# Substitutions in a nanobody against an interleukin-8-like protein

The target is the interleukin-8-like protein from Galeoidea.

Target sequence: MNSKVTLIILILFALYMDSTQAGRTGMNLRCNCIKTRSKPIHPKLIQDIKILKSRPHCPNVEIIVSVKGNEVCLNPKALWVKMIVNSFFKKQMNFSEEKADV

Starting nanobody, numbered sequentially along the chain: EVQLVESGGGLVQAGGSLRLFCAASGFTFSNAWMSWLRQAPGKRREWVALISSDDIPFYADSVKDRFTISRDNAKNTVSLQMNSLKPEDTAIYFCARIKDVNSDGGTIEFDYWGQGTQVTVSS

Predicted complex (target, then binder):
Amino acid sequence: MNSKVTLIILILFALYMDSTQAGRTGMNLRCNCIKTRSKPIHPKLIQDIKILKSRPHCPNVEIIVSVKGNEVCLNPKALWVKMIVNSFFKKQMNFSEEKADV
Amino acid sequence: EVQLVESGGGLVQAGGSLRLFCAASGFTFSNAWMSWLRQAPGKRREWVALISSDDIPFYADSVKDRFTISRDNAKNTVSLQMNSLKPEDTAIYFCARIKDVNSDGGTIEFDYWGQGTQVTVSS
Repeated sequence: MNSKVTLIILILFALYMDSTQAGRTGMNLRCNCIKTRSKPIHPKLIQDIKILKSRPHCPNVEIIVSVKGNEVCLNPKALWVKMIVNSFFKKQMNFSEEKADV
Repeated sequence: EVQLVESGGGLVQAGGSLRLFCAASGFTFSNAWMSWLRQAPGKRREWVALISSDDIPFYADSVKDRFTISRDNAKNTVSLQMNSLKPEDTAIYFCARIKDVNSDGGTIEFDYWGQGTQVTVSS
């Protein structure tokens, strides 16, 4: 192996490692959402929705909607939030076919 | 005893409108989330719309922008205004109470529903 090529490869790897380390030690924010809205939002007021999956710096799934130009964080576990997500992506909600005891 | 009684069904021509009503008794209506379901002949029951205790409505895609769910806590009633009706909307419509509004799954659960009211949309 040419020693100049080997040195270039090692330099590129070191720059790659430094870049990935810097991303991990950037601003001390772990997740985008600190708290979530508890009261339901009328679906017609929602302009856009972002779903952020679990990732290394944030183990939580985060759901962020735009309402009147402001971003609002929603709880992914709340039924009304799941309904908004499904409606926005035009996915039909499932329901239990089993009847509860009377 | 929990009771849900649907009314307002009937025969209507395509493009027409119909308003369904559900009279509720035997529970604290103002705290409950309420829903409409429907079942066409030979098909599975499907969710149509629901309304939260805070009066926030949600709709299935098939009825969005055509149907309006509402509630009247003073009269313990849920209504479904159905506009621009299609033959595909032909079904028995059921009023239902939602069992658990904080479910971790993606499944809506109901613990009570009525006998239903027939809606027939002719072409």

All structures and changes in binding described here are predictions, not measurements.

## Design 1: T107P

T107P, in CDR3, is predicted to destabilize the complex. Proline restricts the backbone and removes its amide hydrogen, but neither this design nor the starting nanobody docks reliably, so no contact explains the result. The starting nanobody remains the current lead.

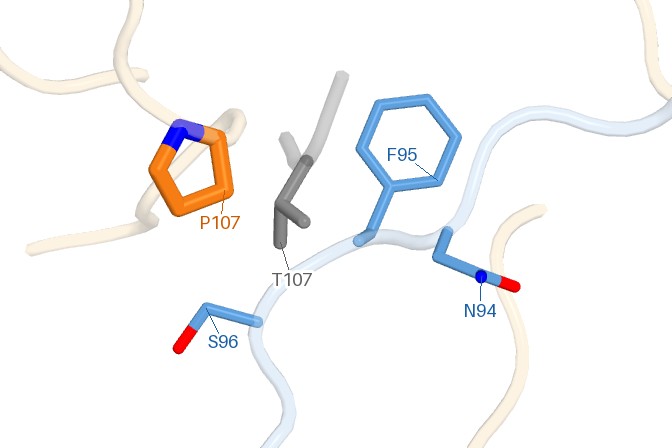
T107P beside target Asn94, Phe95 and Ser96, with the old side chain in gray, the new one in orange and target residues in blue. Only one of the repeated predictions is pictured each time, with dashes for its possible hydrogen bonds; some don't hold up in repeat predictions, and the text doesn't count them.

## Design 2: S52V

In CDR2, S52V has a destabilizing effect in the prediction. A small hydroxyl-bearing side chain becomes branched and nonpolar, but the binding mode is too uncertain to show why that matters.

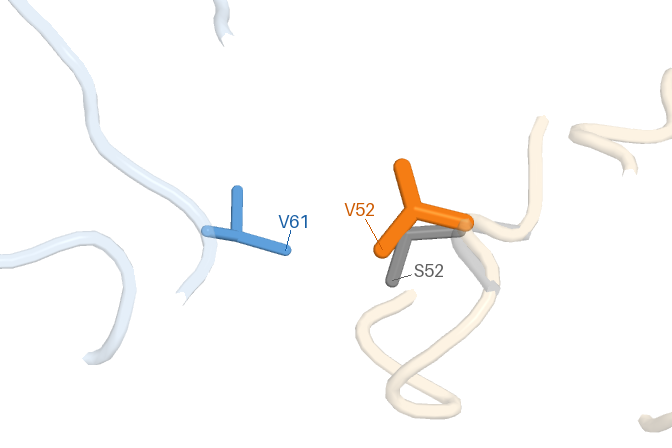
S52V with target Val61, the old binder overlaid on the new pose.

## Design 3: V101R+I108G

Together, V101R+I108G are predicted to destabilize the complex. CDR3 gains a positive charge at one position and loses a hydrophobic side chain at another. The nanobody's placement stays unresolved, and the two effects cannot be separated.

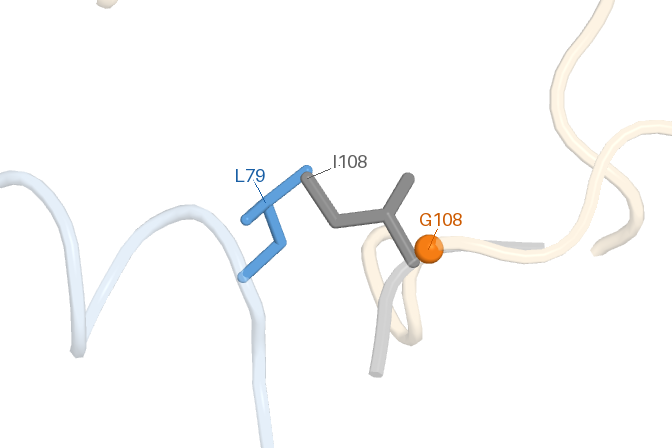
I108G with target Leu79, the old binder overlaid on the new pose.

## Design 4: I56W

Predicted stability falls with I56W. Tryptophan gives CDR2 a broad aromatic surface, yet no dependable interface emerges from which to read a cause.

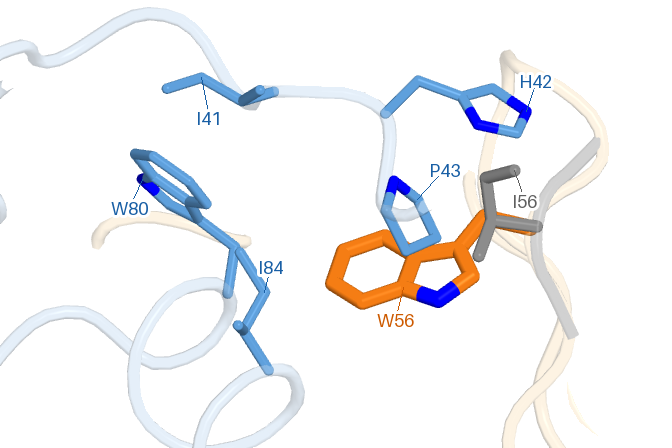
I56W among target Ile41, His42, Pro43, Trp80 and Ile84.

## Design 5: T107F

T107F is predicted to destabilize the complex. Like proline, phenylalanine removes the hydroxyl at this CDR3 position, but with the docking still uncertain, that shared loss cannot be tied to any target residue.

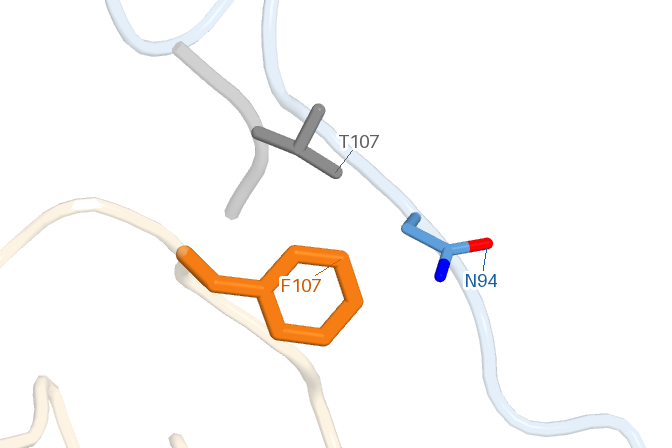
T107F near target Asn94, the old binder overlaid on the new pose.

## Design 6: S103G+I108G

S103G+I108G is predicted to stabilize the complex greatly, and this design becomes the current lead. The nanobody now adopts a well-defined position, although neither CDR3 glycine contributes much directly: Gly103 has no persistent partner, and Gly108 only grazes target Leu79.

Removing the side chains may relieve crowding or let the loop bend into a shape that fits the target. Neither substitution is tested alone, and the result with V101R+I108G shows that Gly108 does not guarantee a gain.

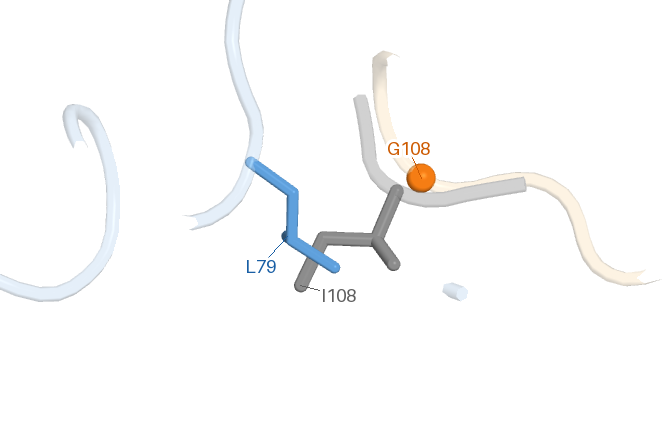
I108G beside target Leu79, with the old binder superimposed.

## Design 7: G106T

Adding G106T to the current lead is predicted to destabilize the complex. Binder Gly106 forms a main-chain hydrogen bond with the backbone of target Leu79, whereas threonine only brushes target Lys77, Ala78 and Leu79. Neighboring binder Thr107 also loses its packing on target Lys77 and its backbone hydrogen bond to target Lys82. A branched side chain probably keeps this stretch of CDR3 from lying close to the target.

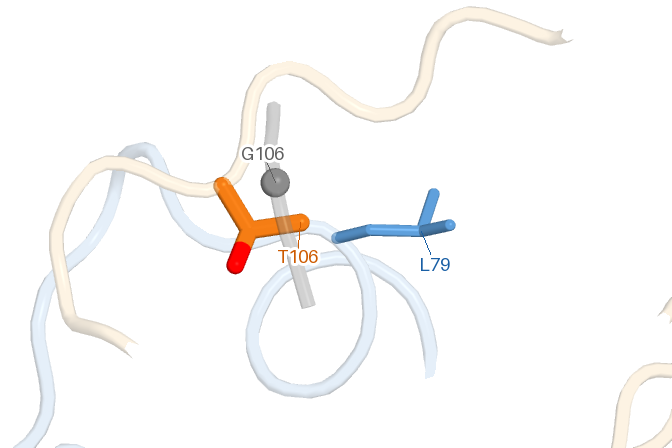
G106T next to target Leu79.

## Design 8: F58L

A large destabilization is predicted for F58L, in CDR2. Binder Phe58 rests against a hydrophobic patch formed by target Pro40, Pro43, Trp80, Met83 and Ile84. With leucine, the nanobody no longer docks reliably. Since leucine is also nonpolar, the patch appears to need the size and flat face of the aromatic ring.

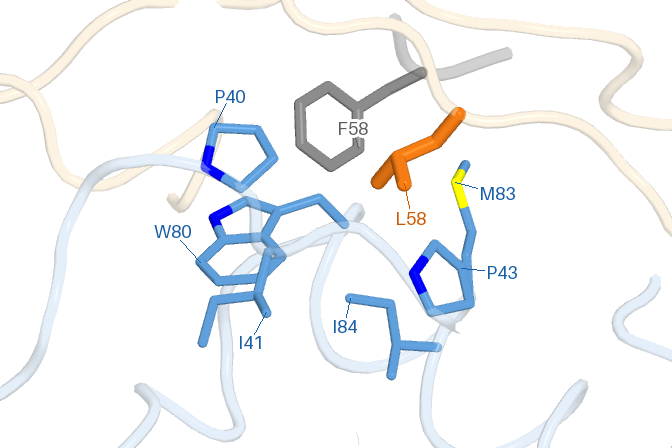
F58L among target Pro40, Ile41, Pro43, Trp80, Met83 and Ile84.

## Design 9: D104W

D104W is predicted to destabilize the complex strongly. Asp104 of CDR3 packs against target Ser38 and makes a backbone hydrogen bond to target Trp80. Tryptophan instead lies against target Ala78 and Leu79, and the nanobody shifts. Binder Phe110 gains contact with target Leu79, but the hydrogen bonds of binder Gly106 and Thr107 disappear, as does the threonine's packing. The new hydrophobic contacts seem a poor exchange for the loop's original fit.

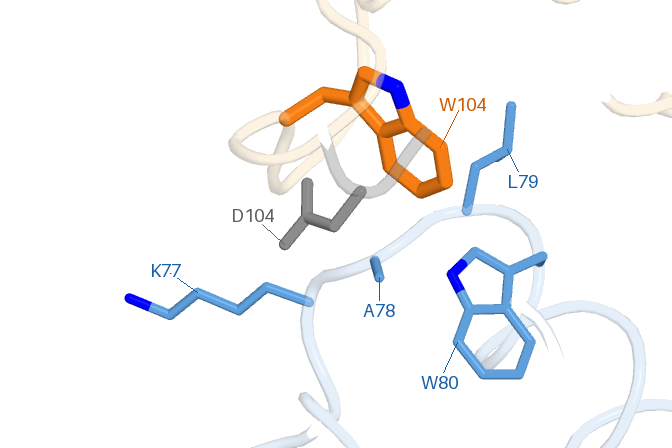
D104W with target Lys77, Ala78, Leu79 and Trp80.

## Design 10: W33F+G103N

With W33F+G103N, the modelled complex is far less stable. In CDR1, Trp33 contacts target Pro40 and Trp80, while the smaller phenylalanine keeps only Pro40. Binder Asn103 makes marginal contact with target Ser38, where glycine had no lasting partner. Binder Ser52 gains packing against target Pro40, but binder Thr107 releases target Lys77 and Lys82. The smaller ring, the loss of glycine's flexibility or both could be responsible.

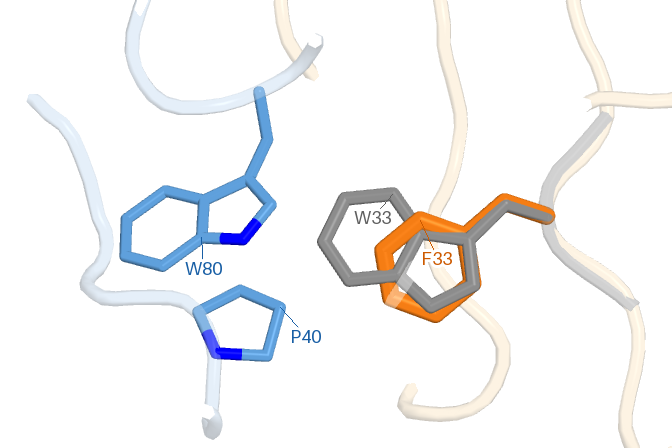
W33F beside target Pro40 and Trp80.

## Design 11: D104A

D104A is predicted to destabilize the complex substantially. Alanine keeps neither aspartate's packing on target Ser38 nor the backbone hydrogen bond to target Trp80, and binder Thr107 loses its bond to target Lys82. Both a small and a large nonpolar replacement thus fare poorly, suggesting that the polar, acidic side chain helps organize the loop.

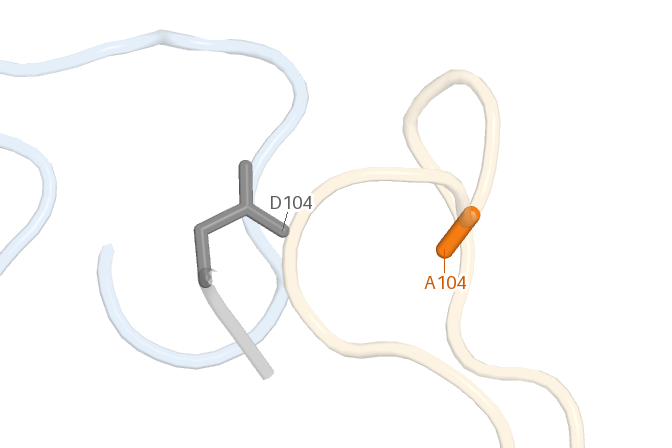
D104A, with no target residue near enough to be drawn.

## Design 12: P57L

The CDR2 substitution P57L causes a steep drop in predicted stability. Binder Pro57 only skims target His42 and Pro43, yet leucine leaves the binding mode unresolved. Such light contacts do not explain so large an effect. Proline's rigid backbone may instead position the adjacent binder Phe58.

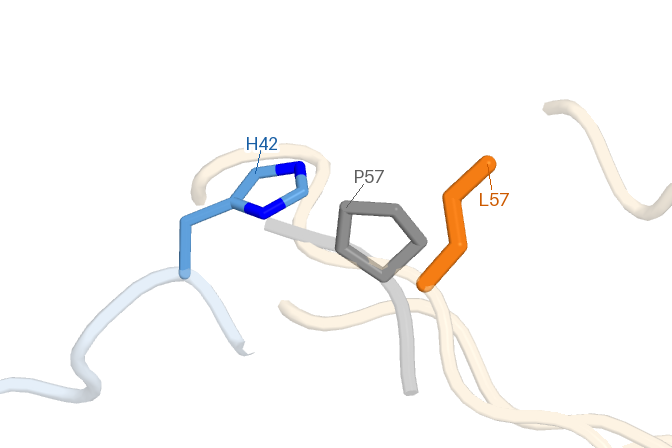
P57L near target His42.

## Design 13: G105S+G108S

G105S+G108S is predicted to destabilize the complex severely. Both CDR3 glycines lie in light contact with target Leu79, and with serines in their place no reliable docking remains. Even small side chains may crowd this approach or disfavor the loop's backbone angles, although the effect cannot be assigned to either position.

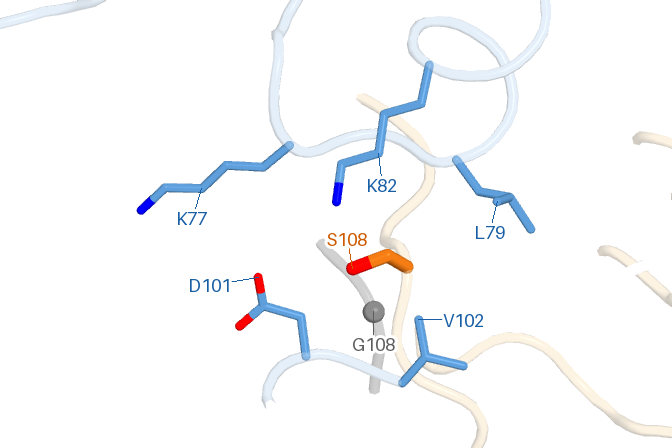
G108S with target Lys77, Leu79, Lys82, Asp101 and Val102.

## Design 14: T107S

The complex is predicted to be destabilized by T107S. Serine retains the backbone hydrogen bond to target Lys82 but loses threonine's packing against target Lys77. The missing methyl group, which could rest on the nonpolar part of the lysine, is a likely cause.

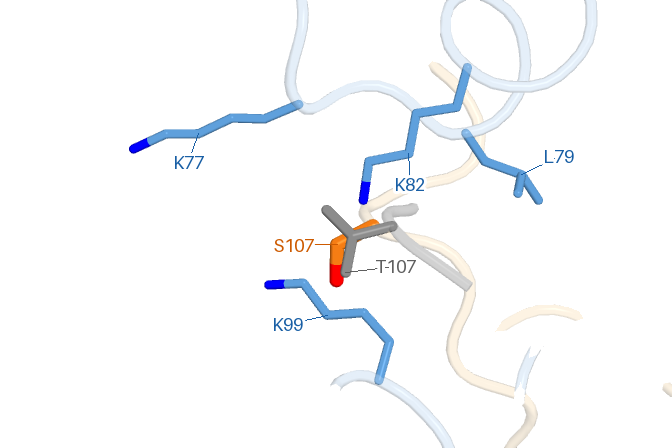
T107S with target Lys77, Leu79, Lys82 and Lys99.

## Design 15: I98L

I98L, near the start of CDR3, lowers predicted stability. Isoleucine has no consistent target contact in the current lead, whereas leucine packs against target Leu79, so the contacts do not account for the outcome. Isoleucine's branching close to the backbone may support the loop better.

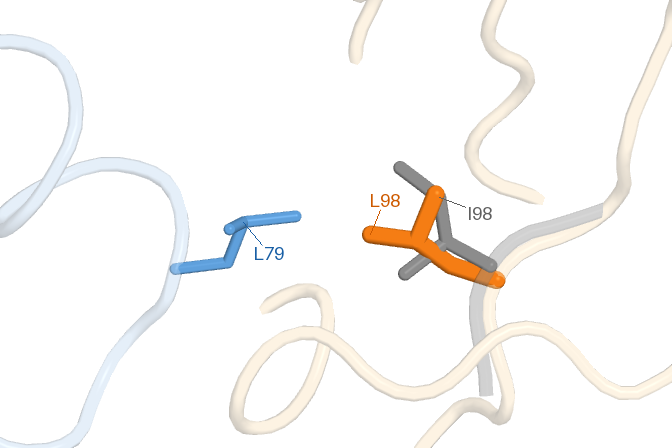
I98L beside target Leu79.

## Design 16: D104E+G108D

D104E+G108D leaves predicted stability essentially unchanged, and the current lead is kept. Binder Asp108 packs against target Lys82 and forms a salt bridge with it, replacing glycine's slight contact with target Leu79, which binder Phe110 now reaches. However, binder Glu104 only grazes target Ser38 and lacks the bond to target Trp80, while binder Thr107 loses its contacts with target Lys77 and Lys82. The gains and losses plausibly cancel.

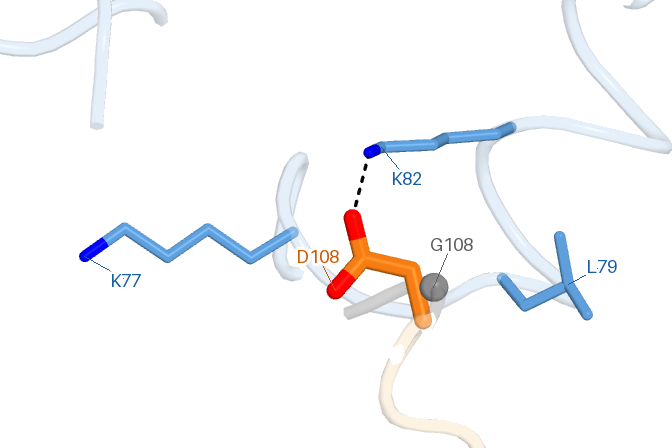
G108D with target Lys77, Leu79 and Lys82.

## Design 17: F110P

F110P is predicted to stabilize the complex strongly and is carried into the current lead. Phe110, late in CDR3, has no persistent target contact, whereas proline packs against target Phe95. Proline rings pair well with aromatic faces, and the constrained backbone may also steady the base of the loop.

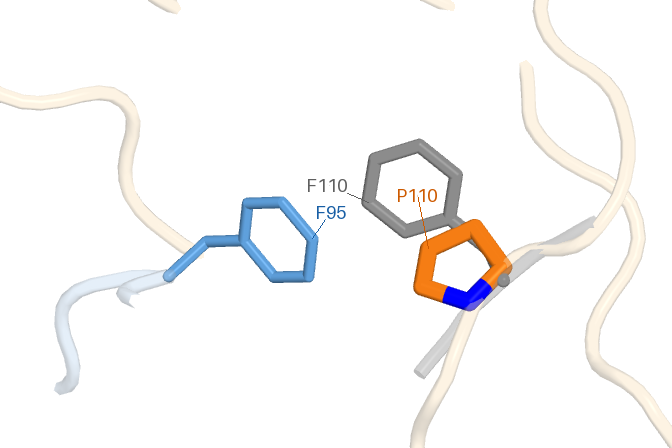
F110P beside target Phe95.

## Design 18: I98F

I98F is predicted to destabilize the complex. In the current lead, binder Ile98 now packs against target Leu79, and phenylalanine does the same. The backbone hydrogen bond between framework Trp47 and target Met93 is lost, however, suggesting that the larger ring disturbs the fit elsewhere.

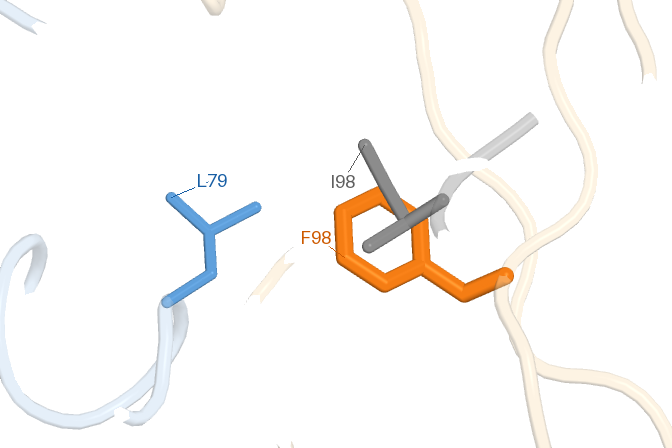
I98F next to target Leu79.

## S103G+I108G+F110P and the target's preferences

The best design of the series carries S103G+I108G+F110P and is predicted to form a far more stable complex than the starting nanobody, with a confidently modelled interface.

Final sequence: EVQLVESGGGLVQAGGSLRLFCAASGFTFSNAWMSWLRQAPGKRREWVALISSDDIPFYADSVKDRFTISRDNAKNTVSLQMNSLKPEDTAIYFCARIKDVNGDGGTGEPDYWGQGTQVTVSS

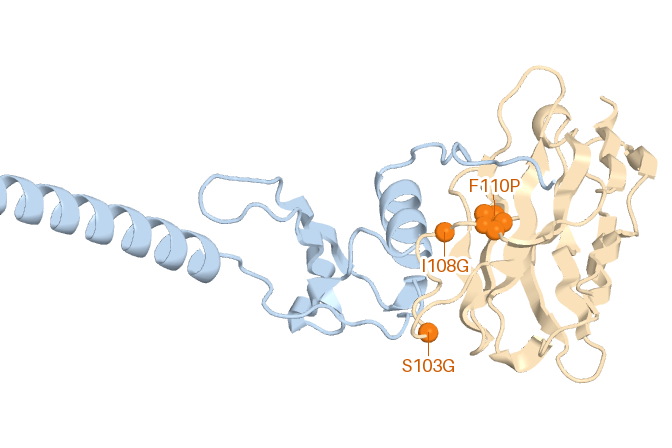
The whole final complex, with the target in pale blue, the binder in pale orange and the side chains that differ from the start as orange spheres.

The predictions favor a binder that covers two largely hydrophobic regions. The first comprises target Pro40, Pro43 and the helix bearing Leu79, Trp80, Met83 and Ile84, and is met by binder Trp33, Leu50, Ile56, Phe58 and Ile98. Here the preference is for an aromatic ring at binder position 58, proline at 57 and isoleucine over leucine or phenylalanine at 98. Tryptophan may be preferred at 33, although it is replaced only as part of a pair.

The second region is the target loop around Met93 and Phe95. Binder Pro110 joins framework Leu37, Arg45, Trp47 and Trp113 around target Phe95, while binder Arg45 and Trp47 form backbone hydrogen bonds with that loop. Further hydrogen bonds link binder Glu46 to target Gln92 and binder Lys64 to target Ser87. These framework positions are not varied, so their importance is inferred from the model alone.

In CDR3, the predictions favor glycines at 103 and 108 together, retained glycines at 105 and 106, aspartate at 104 against target Ser38, threonine at 107 and proline at 110. Several of these make no prominent contact in the final model and may act through loop shape. The changes to avoid are added bulk at 106, nonpolar replacements at 104, a smaller side chain at 58 and loss of the proline at 57. A new contact alone is no assurance of a more stable predicted complex.